The binder covered a largely helical surface on a bacterial cation transport regulator. One side of this surface was an acidic stretch ending in a histidine, and the other was a helix bearing glutamates, lysines and a tryptophan, with a strand region nearby.

Target sequence: MPYASISELPDAVRDHVPKHAQEIYKEAFNSAWNEYADKDARRGDESREEAAHKVAWAAVKKQYRKGADGDWHAQSPSRKVRTAGRAP

Starting sequence of the 91-residue minibinder: HKLSRAERMRLIMRAFAPDIRSLRRRAEERMKEDGSREARRELKRELKDEAKIFAYGYFDEGEDDADGEANREDMEEMIRFFDARIDRIVQ

Predicted starting complex, target first:
């Protein structure tokens, strides 16, 4: 089902993903969900919901990665304000 | 060089330890609210469906080569690990 706000996202997403990434997730999920409506016959074994979740995560991963610490961290090709205490 | 399957699964489970703790806490609160056998069966199903979302987010989309098959095997192992843990949490 499409999500009206990030507060409706599954706890798996809401608990561990920064709010900006949750917005990306929601928008990509809803877009994929609508796209898959034209394939209601769904001849593949993948459900409409499962496919939409995978698309949503792919969109999030363009900007975020799950770290070994269990948190999702922003990933930017031009971010360079890491001079304070984050360098080796 | 490549990590073994056991090493990859250990890293995955460490990364998702906070997620499992949150899931356990929610499950325990739900069971306090309604601990009936029917409610527990539904809760178990809901939690297992939610846990698949973790797996979908961790692994990249499958490829048609040997690397893609290995990712799918690891994803299925991860899901089995979560399913077993959820079975113990929601008895």
């Amino acid at each position: 089902m499409p999500y009206a706000s990030i507060s409706e996202l599954p706890d798996a997403v809401r608990d561990h993903v920064p709010k900006h990434a949750q917005e990306i997730y929601k928008e990509a999920f809803n877009s994929a969900w609508n796209e898959y409506a034209d394939k209601d016959a769904r001849r593949g074994d993948e459900s409409r919901e499962e496919a939409a979740h995978k698309v949503a995560w792919a969109a999030v991963k363009k900007q975020y990665r799950k770290g070994a610490d269990g948190d999702w961290h922003a990933q930017s090709p031009s971010r360079k304000v890491r001079t304070a205490g984050r360098a080796p | 060089h490549k990590l073994s399957r056991a090493e990859r699964m250990r890293l995955i489970m460490r990364a998702f330890a906070p997620d499992i703790r949150s899931l356990r806490r929610r499950a325990e609160e739900r069971m306090k609210e309604d601990g009936s056998r029917e409610a527990r069966r539904e809760l178990k199903r809901e939690l297992k469906d939610e846990a698949k979302i973790f797996a979908y987010g961790y692994f990249d989309e499958g490829e048609d080569d040997a690397d893609g098959e290995a990712n799918r095997e690891d994803m299925e192992e991860m899901i089995r690990f979560f399913d077993a843990r959820i079975d113990r949490i929601v008895q």

Structures and outcomes alike were computed, not measured, with each effect derived by comparing predicted interfaces.

In the starting design, binder helix 1 presented F16 and D19 to target K66, D19 also to target H16, and R26 to target D11 and D15. On binder helix 2, E50, I53 and F54 gathered around target A12, while Y56 lay against target E50, H53 and K54. The end of that helix and the following loop met target K61. Each variant carried mutations in the binder and was compared with the baseline, meaning the best design up to that point.

Judged against the starting design, F59P conferred improved predicted binding. This loop position hydrogen bonded to target K61 through its backbone both before and after, so the aromatic ring was not needed for that contact. Proline may have stiffened the loop in a suitable shape, although the contacts did not explain the gain, and the only new one brought binder R72 near the like-charged target K54. F59P entered the baseline.

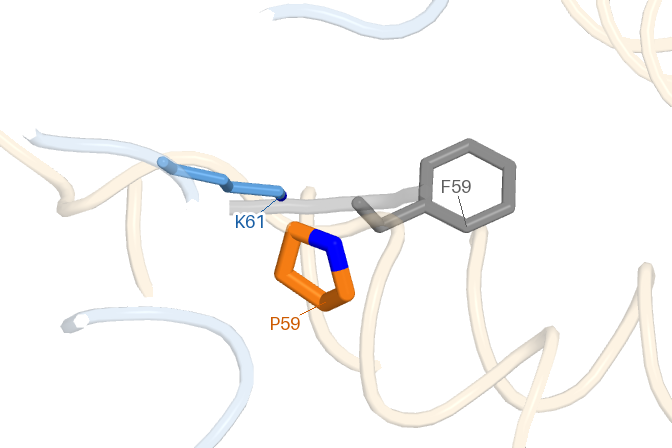
F59P beside target K61, with the old side chain in gray, the new one in orange and target residues in blue. Each close-up shows one of several predicted models, with close polar atoms joined by dashes; a bond that most other predictions lack is treated as absent in the text.

The model indicated that E50Y with Y56R greatly weakened the interface. Binder E50 had packed on target A12 and hydrogen bonded to its backbone, while Y56 had rested on target E50, H53 and K54. The variant could not be placed reliably on the target. Losing either the carboxylate or the aromatic surface could have been responsible.

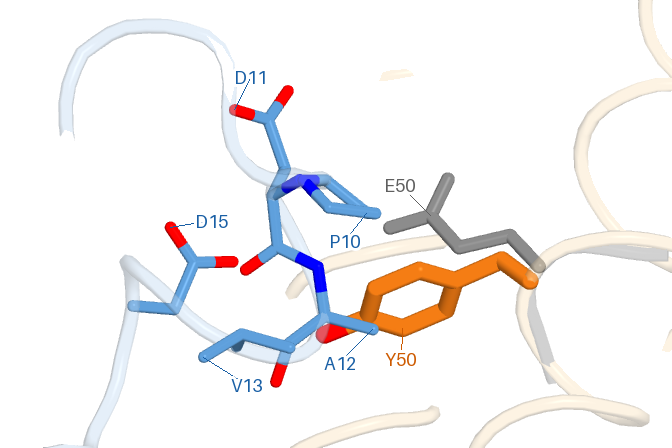
E50Y, laid onto the earlier design's pose, with target P10, D11, A12, V13 and D15.

P18E with D19Y presumably made the binder far inferior to the baseline. Binder P18 had lain against target G70, and D19 had packed on target H16 while forming a salt bridge with K66. No dependable binding pose emerged. Tyrosine could not supply that charge pair, and glutamate lacked the compact ring of proline, but their separate costs were unknown.

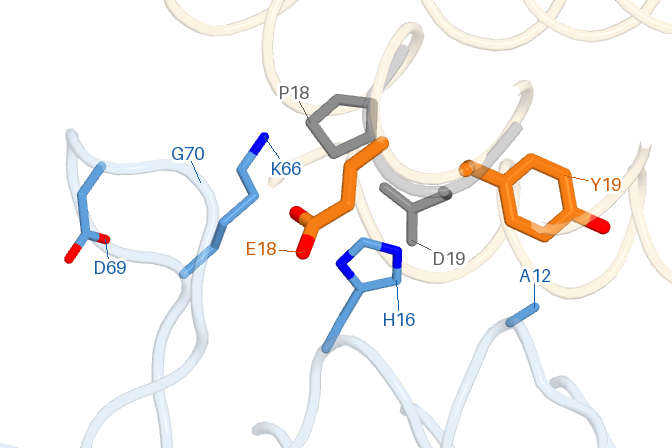
P18E and D19Y with target A12, H16, K66, D69 and G70.

The F54K and Y58L variant fell far below the baseline in the predictions. Binder F54 had covered target A12, and the backbone of Y58 had hydrogen bonded to target K61. The placement of the variant was uncertain. A charged lysine plausibly suited the small nonpolar alanine poorly, though the leucine could also have disturbed the end of helix 2.

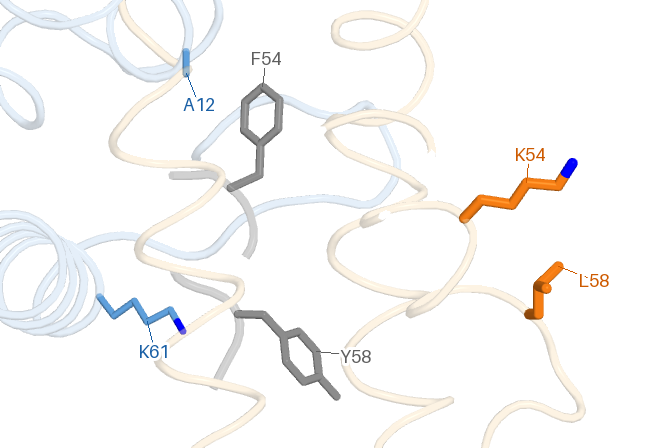
F54K and Y58L, laid onto the earlier design's pose, with target A12 and K61.

The S22R variant was expected to bind more weakly than the baseline. Binder S22 had hydrogen bonded to target H16. Arginine kept such a bond, packed on the histidine and reached the backbone of target D15, but the binder shifted and its F54 came against H16. The added contacts brought no benefit, suggesting that the long side chain fitted only by displacing the binder.

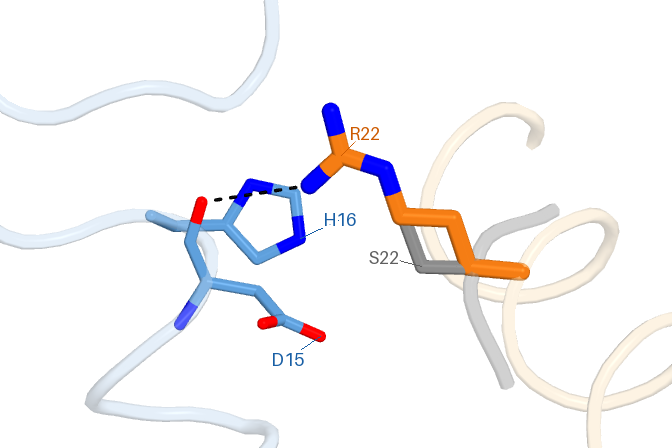
S22R with target D15 and H16.

Relative to the baseline, F16S with M75Q diminished predicted binding. Serine gave up the packing of binder F16 on target K66, while on helix 3 glutamine replaced the packing of methionine on target K54 with a hydrogen bond. The binder moved, its D19 and S22 lost contacts with target H16, and its R26 lost the salt bridge to target D15. The new polar bond apparently did not compensate.

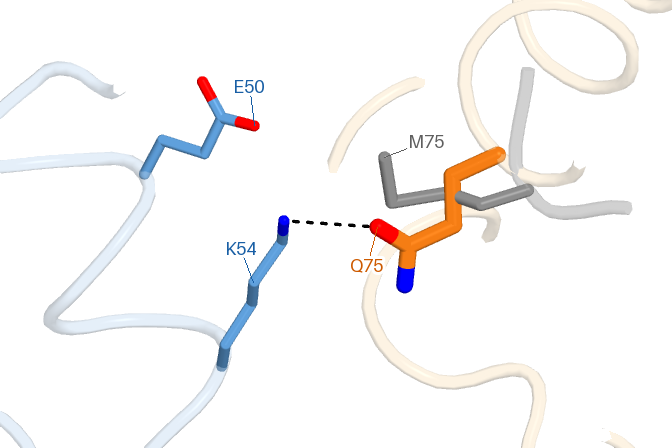
M75Q with target E50 and K54.

In the model, I53Q with G57W weakened the interface. Binder I53 had fitted among target P10, A12, H53 and W57, whereas glutamine only grazed W57. The tryptophan replacing binder G57 packed on target H16, W57 and W72, and its backbone bonded to target K66 instead of K61. The binder was repositioned and lost the hydrogen bonds from its S22 and E50, so the new aromatic packing seemed to come at the expense of the original fit.

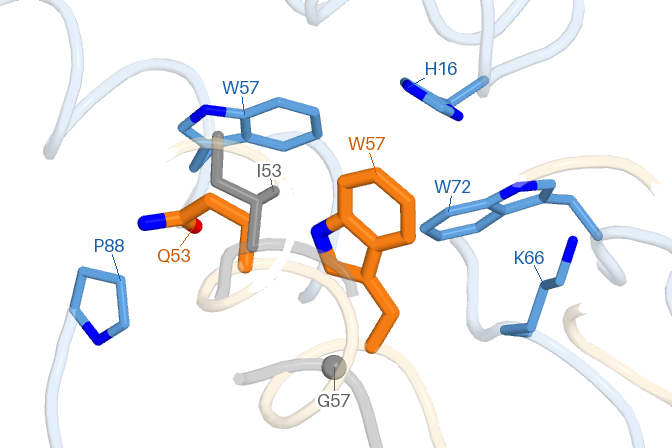
I53Q and G57W, with the old binder laid onto the new pose, beside target H16, W57, K66 and W72.

For binding the target, F16R presumably left the binder much inferior to the baseline. The phenylalanine had packed on target K66, and with arginine the model found no convincing arrangement. A lysine offers a hydrocarbon stem for a ring to rest on, whereas arginine would have removed that ring and brought two positive charges together.

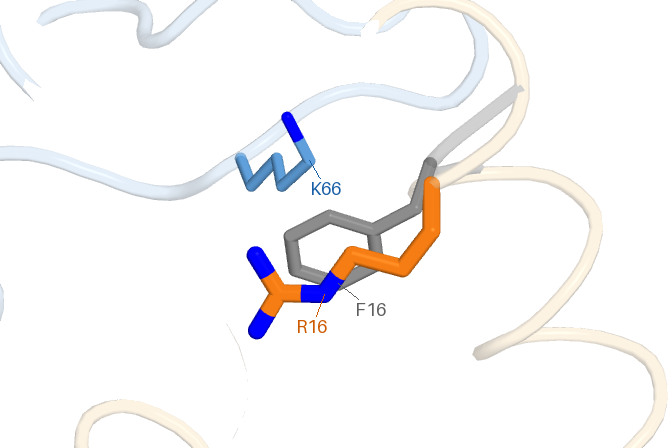
F16R, laid onto the earlier design's pose, with target K66.

The combination of F16H and P59V underperformed the baseline by a wide predicted margin. Histidine hydrogen bonded to target K66 in place of the earlier packing, and valine lost the backbone bond to target K61. The pose changed, costing binder S22 and E50 their hydrogen bonds and I53 its packing on target W57. The results at position 16 were consistent with a preference for a nonpolar ring, although only the arginine had been tested alone.

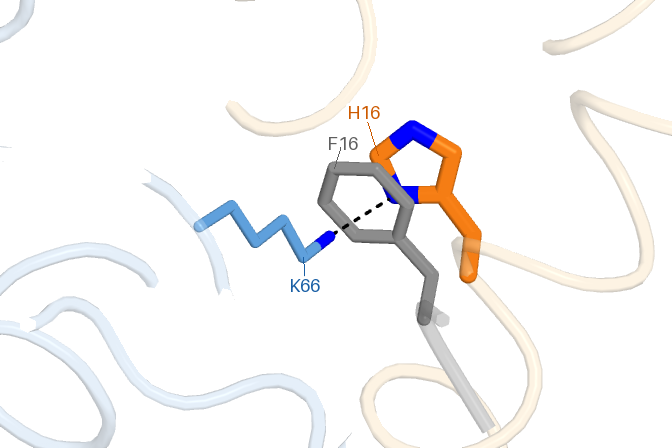
F16H with target K66.

The variant carrying D49R and Y56W was expected to bind more tightly than the baseline. Binder D49 had made no stable contact, whereas arginine formed a salt bridge with target E49. Tryptophan kept the packing on target E50, H53 and K54 with a broader ring. Binder I53 stopped packing on target W57, and binder R72 left the vicinity of target K54. Better charge pairing, a larger packing surface or both may have helped, and both mutations were carried forward.

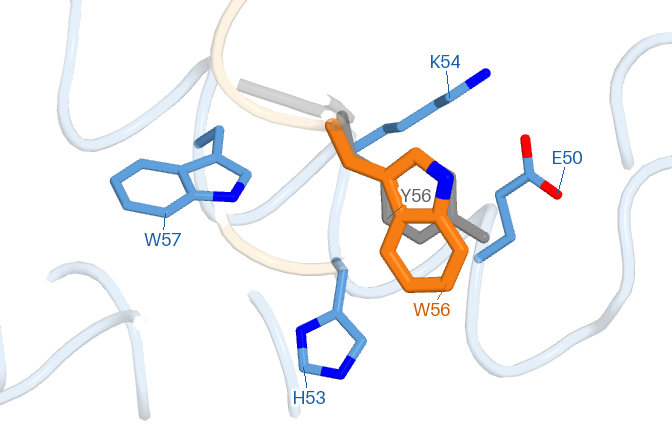
Y56W with target E50, H53, K54 and W57.

Against this new baseline, E50P sharply diminished predicted binding. Binder E50 had packed on target A12 and hydrogen bonded to the backbone of target D11 and A12. The proline variant had no well-defined pose. A carboxylate can accept bonds from exposed backbone amides at the start of a helix, which a proline side chain cannot, and proline may also have distorted binder helix 2.

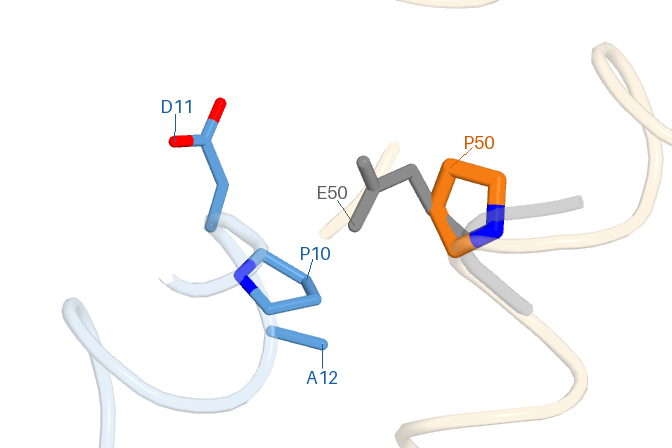
E50P with target P10, D11 and A12.

According to the model, R26Q with D60K weakened the interface. Binder R26 had formed salt bridges with target D11 and D15, but glutamine scarcely reached D11. Lysine at binder position 60 lost the salt bridge to target K61 and found no lasting partner, and binder S22 also lost its bond to target H16. Each mutation removed complementary charge, so either could have contributed.

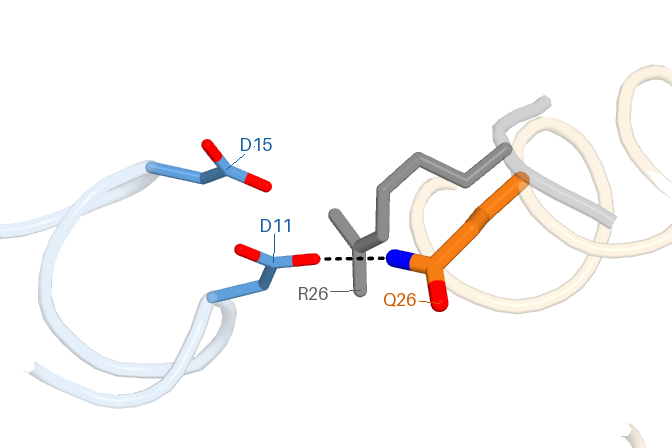
R26Q with target D11 and D15.

E50R with I53T presumably yielded a binder far inferior to the baseline. Binder E50 had bonded to the target backbone at D11 and A12, and I53 had packed on target P10, A12 and H53. The variant did not settle into a reliable pose. Arginine, like tyrosine and proline before it, lacked the carboxylate, while threonine offered less nonpolar surface than isoleucine.

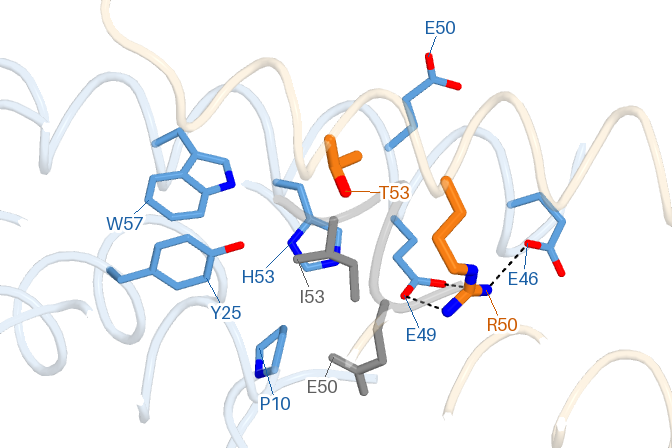
E50R and I53T with target P10, Y25, E49, E50, H53 and W57.

The pair R26I and F54Y ranked far behind the baseline in predicted binding. Isoleucine abandoned the salt bridges to target D11 and D15. Tyrosine left target A12 to pack on target H16 and W57 and hydrogen bond to W72. Binder D19 and E61 gained polar contacts, but binder S22 and Y58 lost hydrogen bonds, and binder E50 no longer packed on A12. The new contacts apparently could not replace the original ones.

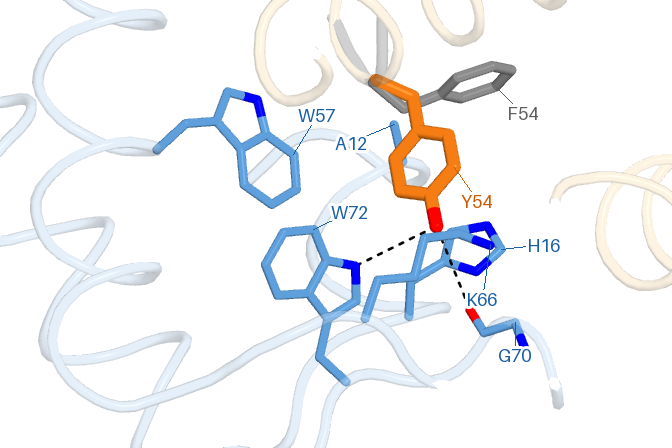
F54Y with target A12, H16, W57, K66, G70 and W72.

The variant with L11E and K52R was expected to bind more tightly than the baseline. Neither binder position made a persistent contact with the target before or after, so the contacts did not explain the result. An indirect effect on the binder's helices or overall charge was possible. Both mutations joined the baseline.

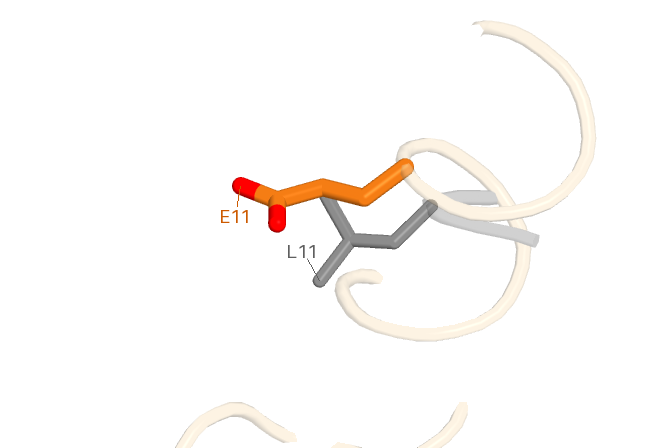
L11E, with no target residue close enough to be drawn.

Compared with the updated baseline, M13E with D19F greatly reduced predicted binding. Binder position 13 had no regular target partner in either form. Phenylalanine at position 19 still packed on target H16 but could not form the salt bridge with K66. Nearby, binder P18 lost its backbone bond to H16 and its packing on target G70, and binder S22 lost its bond to H16.

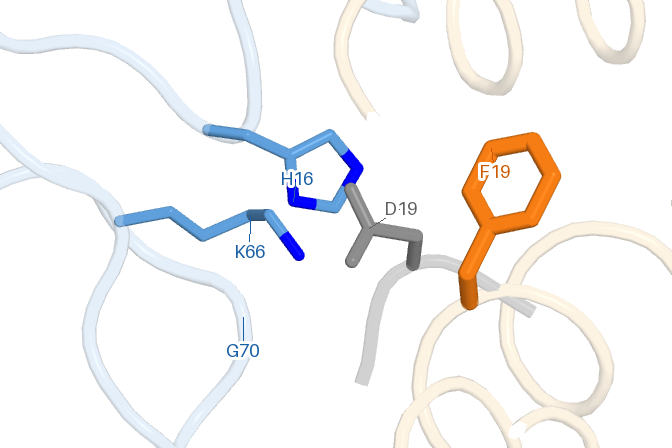
D19F with target H16, K66 and G70.

The model showed K2H with D19F severely weakening the interface. Binder position 2 stayed out of contact, and F19 packed on target A12 and H16, again without the salt bridge. Binder P18 lost the same contacts, and F16 came away from target K66. D19F was never tested alone, but its two similar results with different partner mutations pointed to the loss of the aspartate as the likely cause.

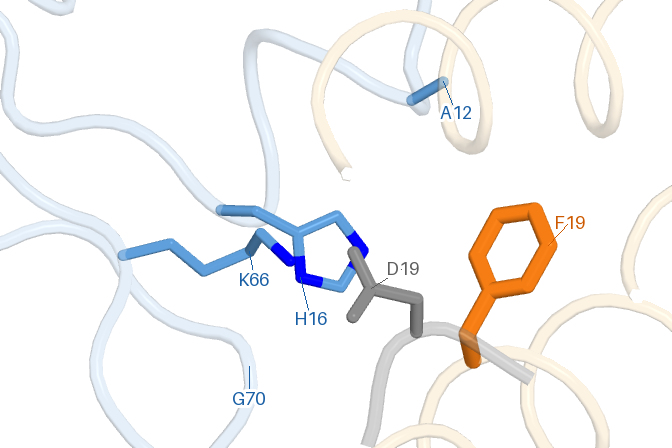
D19F with target A12, H16, K66 and G70.

S22E presumably rendered the binder much inferior to the baseline. Binder S22 had packed on target D15 and hydrogen bonded to H16, whereas glutamate held neither contact. Binder P18 and F54 also lost contacts, and binder E46 and E50 lay close to the like-charged target D11. Together with S22R, this suggested that the position suited a small side chain, with repulsion from D15 perhaps adding to the cost of glutamate.

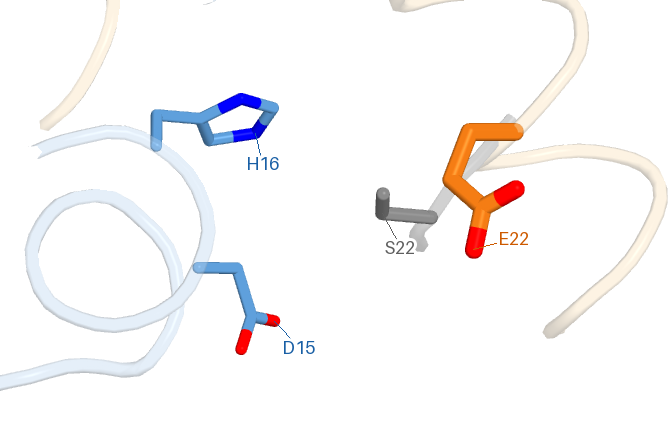
S22E with target D15 and H16.

R26K roughly matched the baseline in the predictions. Lysine retained the packing and salt bridge with target D11 but not the bridge to D15, while binder E50, Y58 and E61 gained packing on target D11, R86 and A58, respectively. A positive charge beside D11 therefore appeared sufficient in this setting. The baseline kept its arginine.

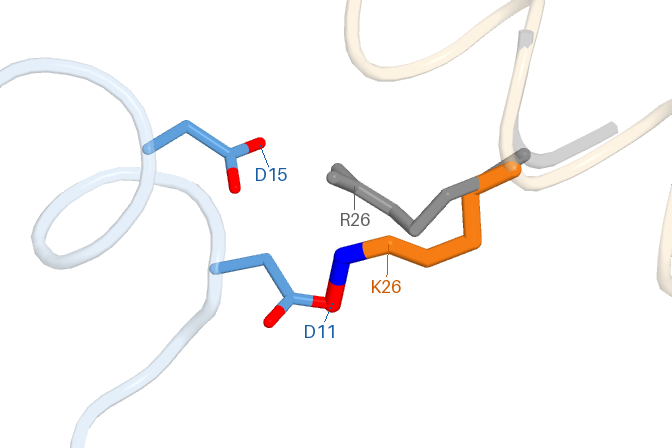
R26K with target D11 and D15.

The best design overall combined L11E, D49R, K52R, Y56W and F59P. It was predicted to bind far better than the starting design, with a confidently modelled interface.

Final sequence: HKLSRAERMREIMRAFAPDIRSLRRRAEERMKEDGSREARRELKRELKREARIFAWGYPDEGEDDADGEANREDMEEMIRFFDARIDRIVQ

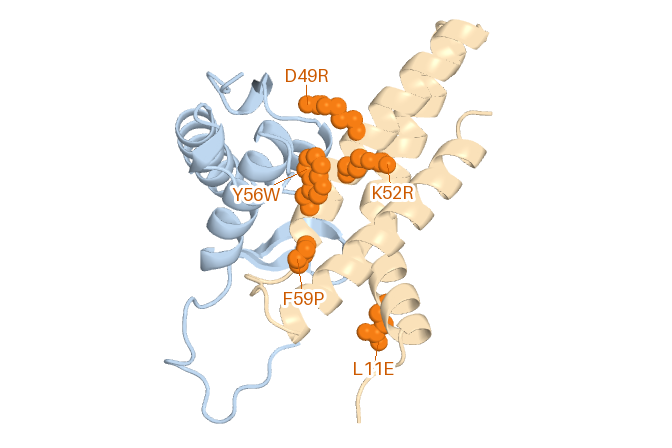
The whole final complex, with the target in pale blue, the binder in pale orange and the side chains that differ from the start as orange spheres.

On binder helix 1, the predictions favored a nonpolar ring at position 16 and aspartate at 19 for target K66, a small hydrogen-bonding serine at 22 for target H16, and arginine or lysine at 26 for target D11. Binder P18 accompanied these, contacting target H16 and G70. On helix 2, they favored glutamate at 50 for the target backbone at D11 and A12, with nonpolar I53 and F54 around A12. Arginine at 49, facing target E49, and tryptophan at 56, over target E50, H53 and K54, were favored as a pair. Binder G57, Y58 and P59 held target K61 through their backbone, with proline preferred at 59.

The predictions disfavored positive charge at binder position 16, long side chains at 22 and proline at 50. With less certainty, because the mutations came in pairs, they also disfavored aromatics at 19, neutral residues at 26, polar residues at 53 or 54, and bulk at 57. Several variants gained contacts yet lost predicted affinity, so this surface appeared to reward additions that preserved the existing pose and its bonds to target A12, H16 and K66.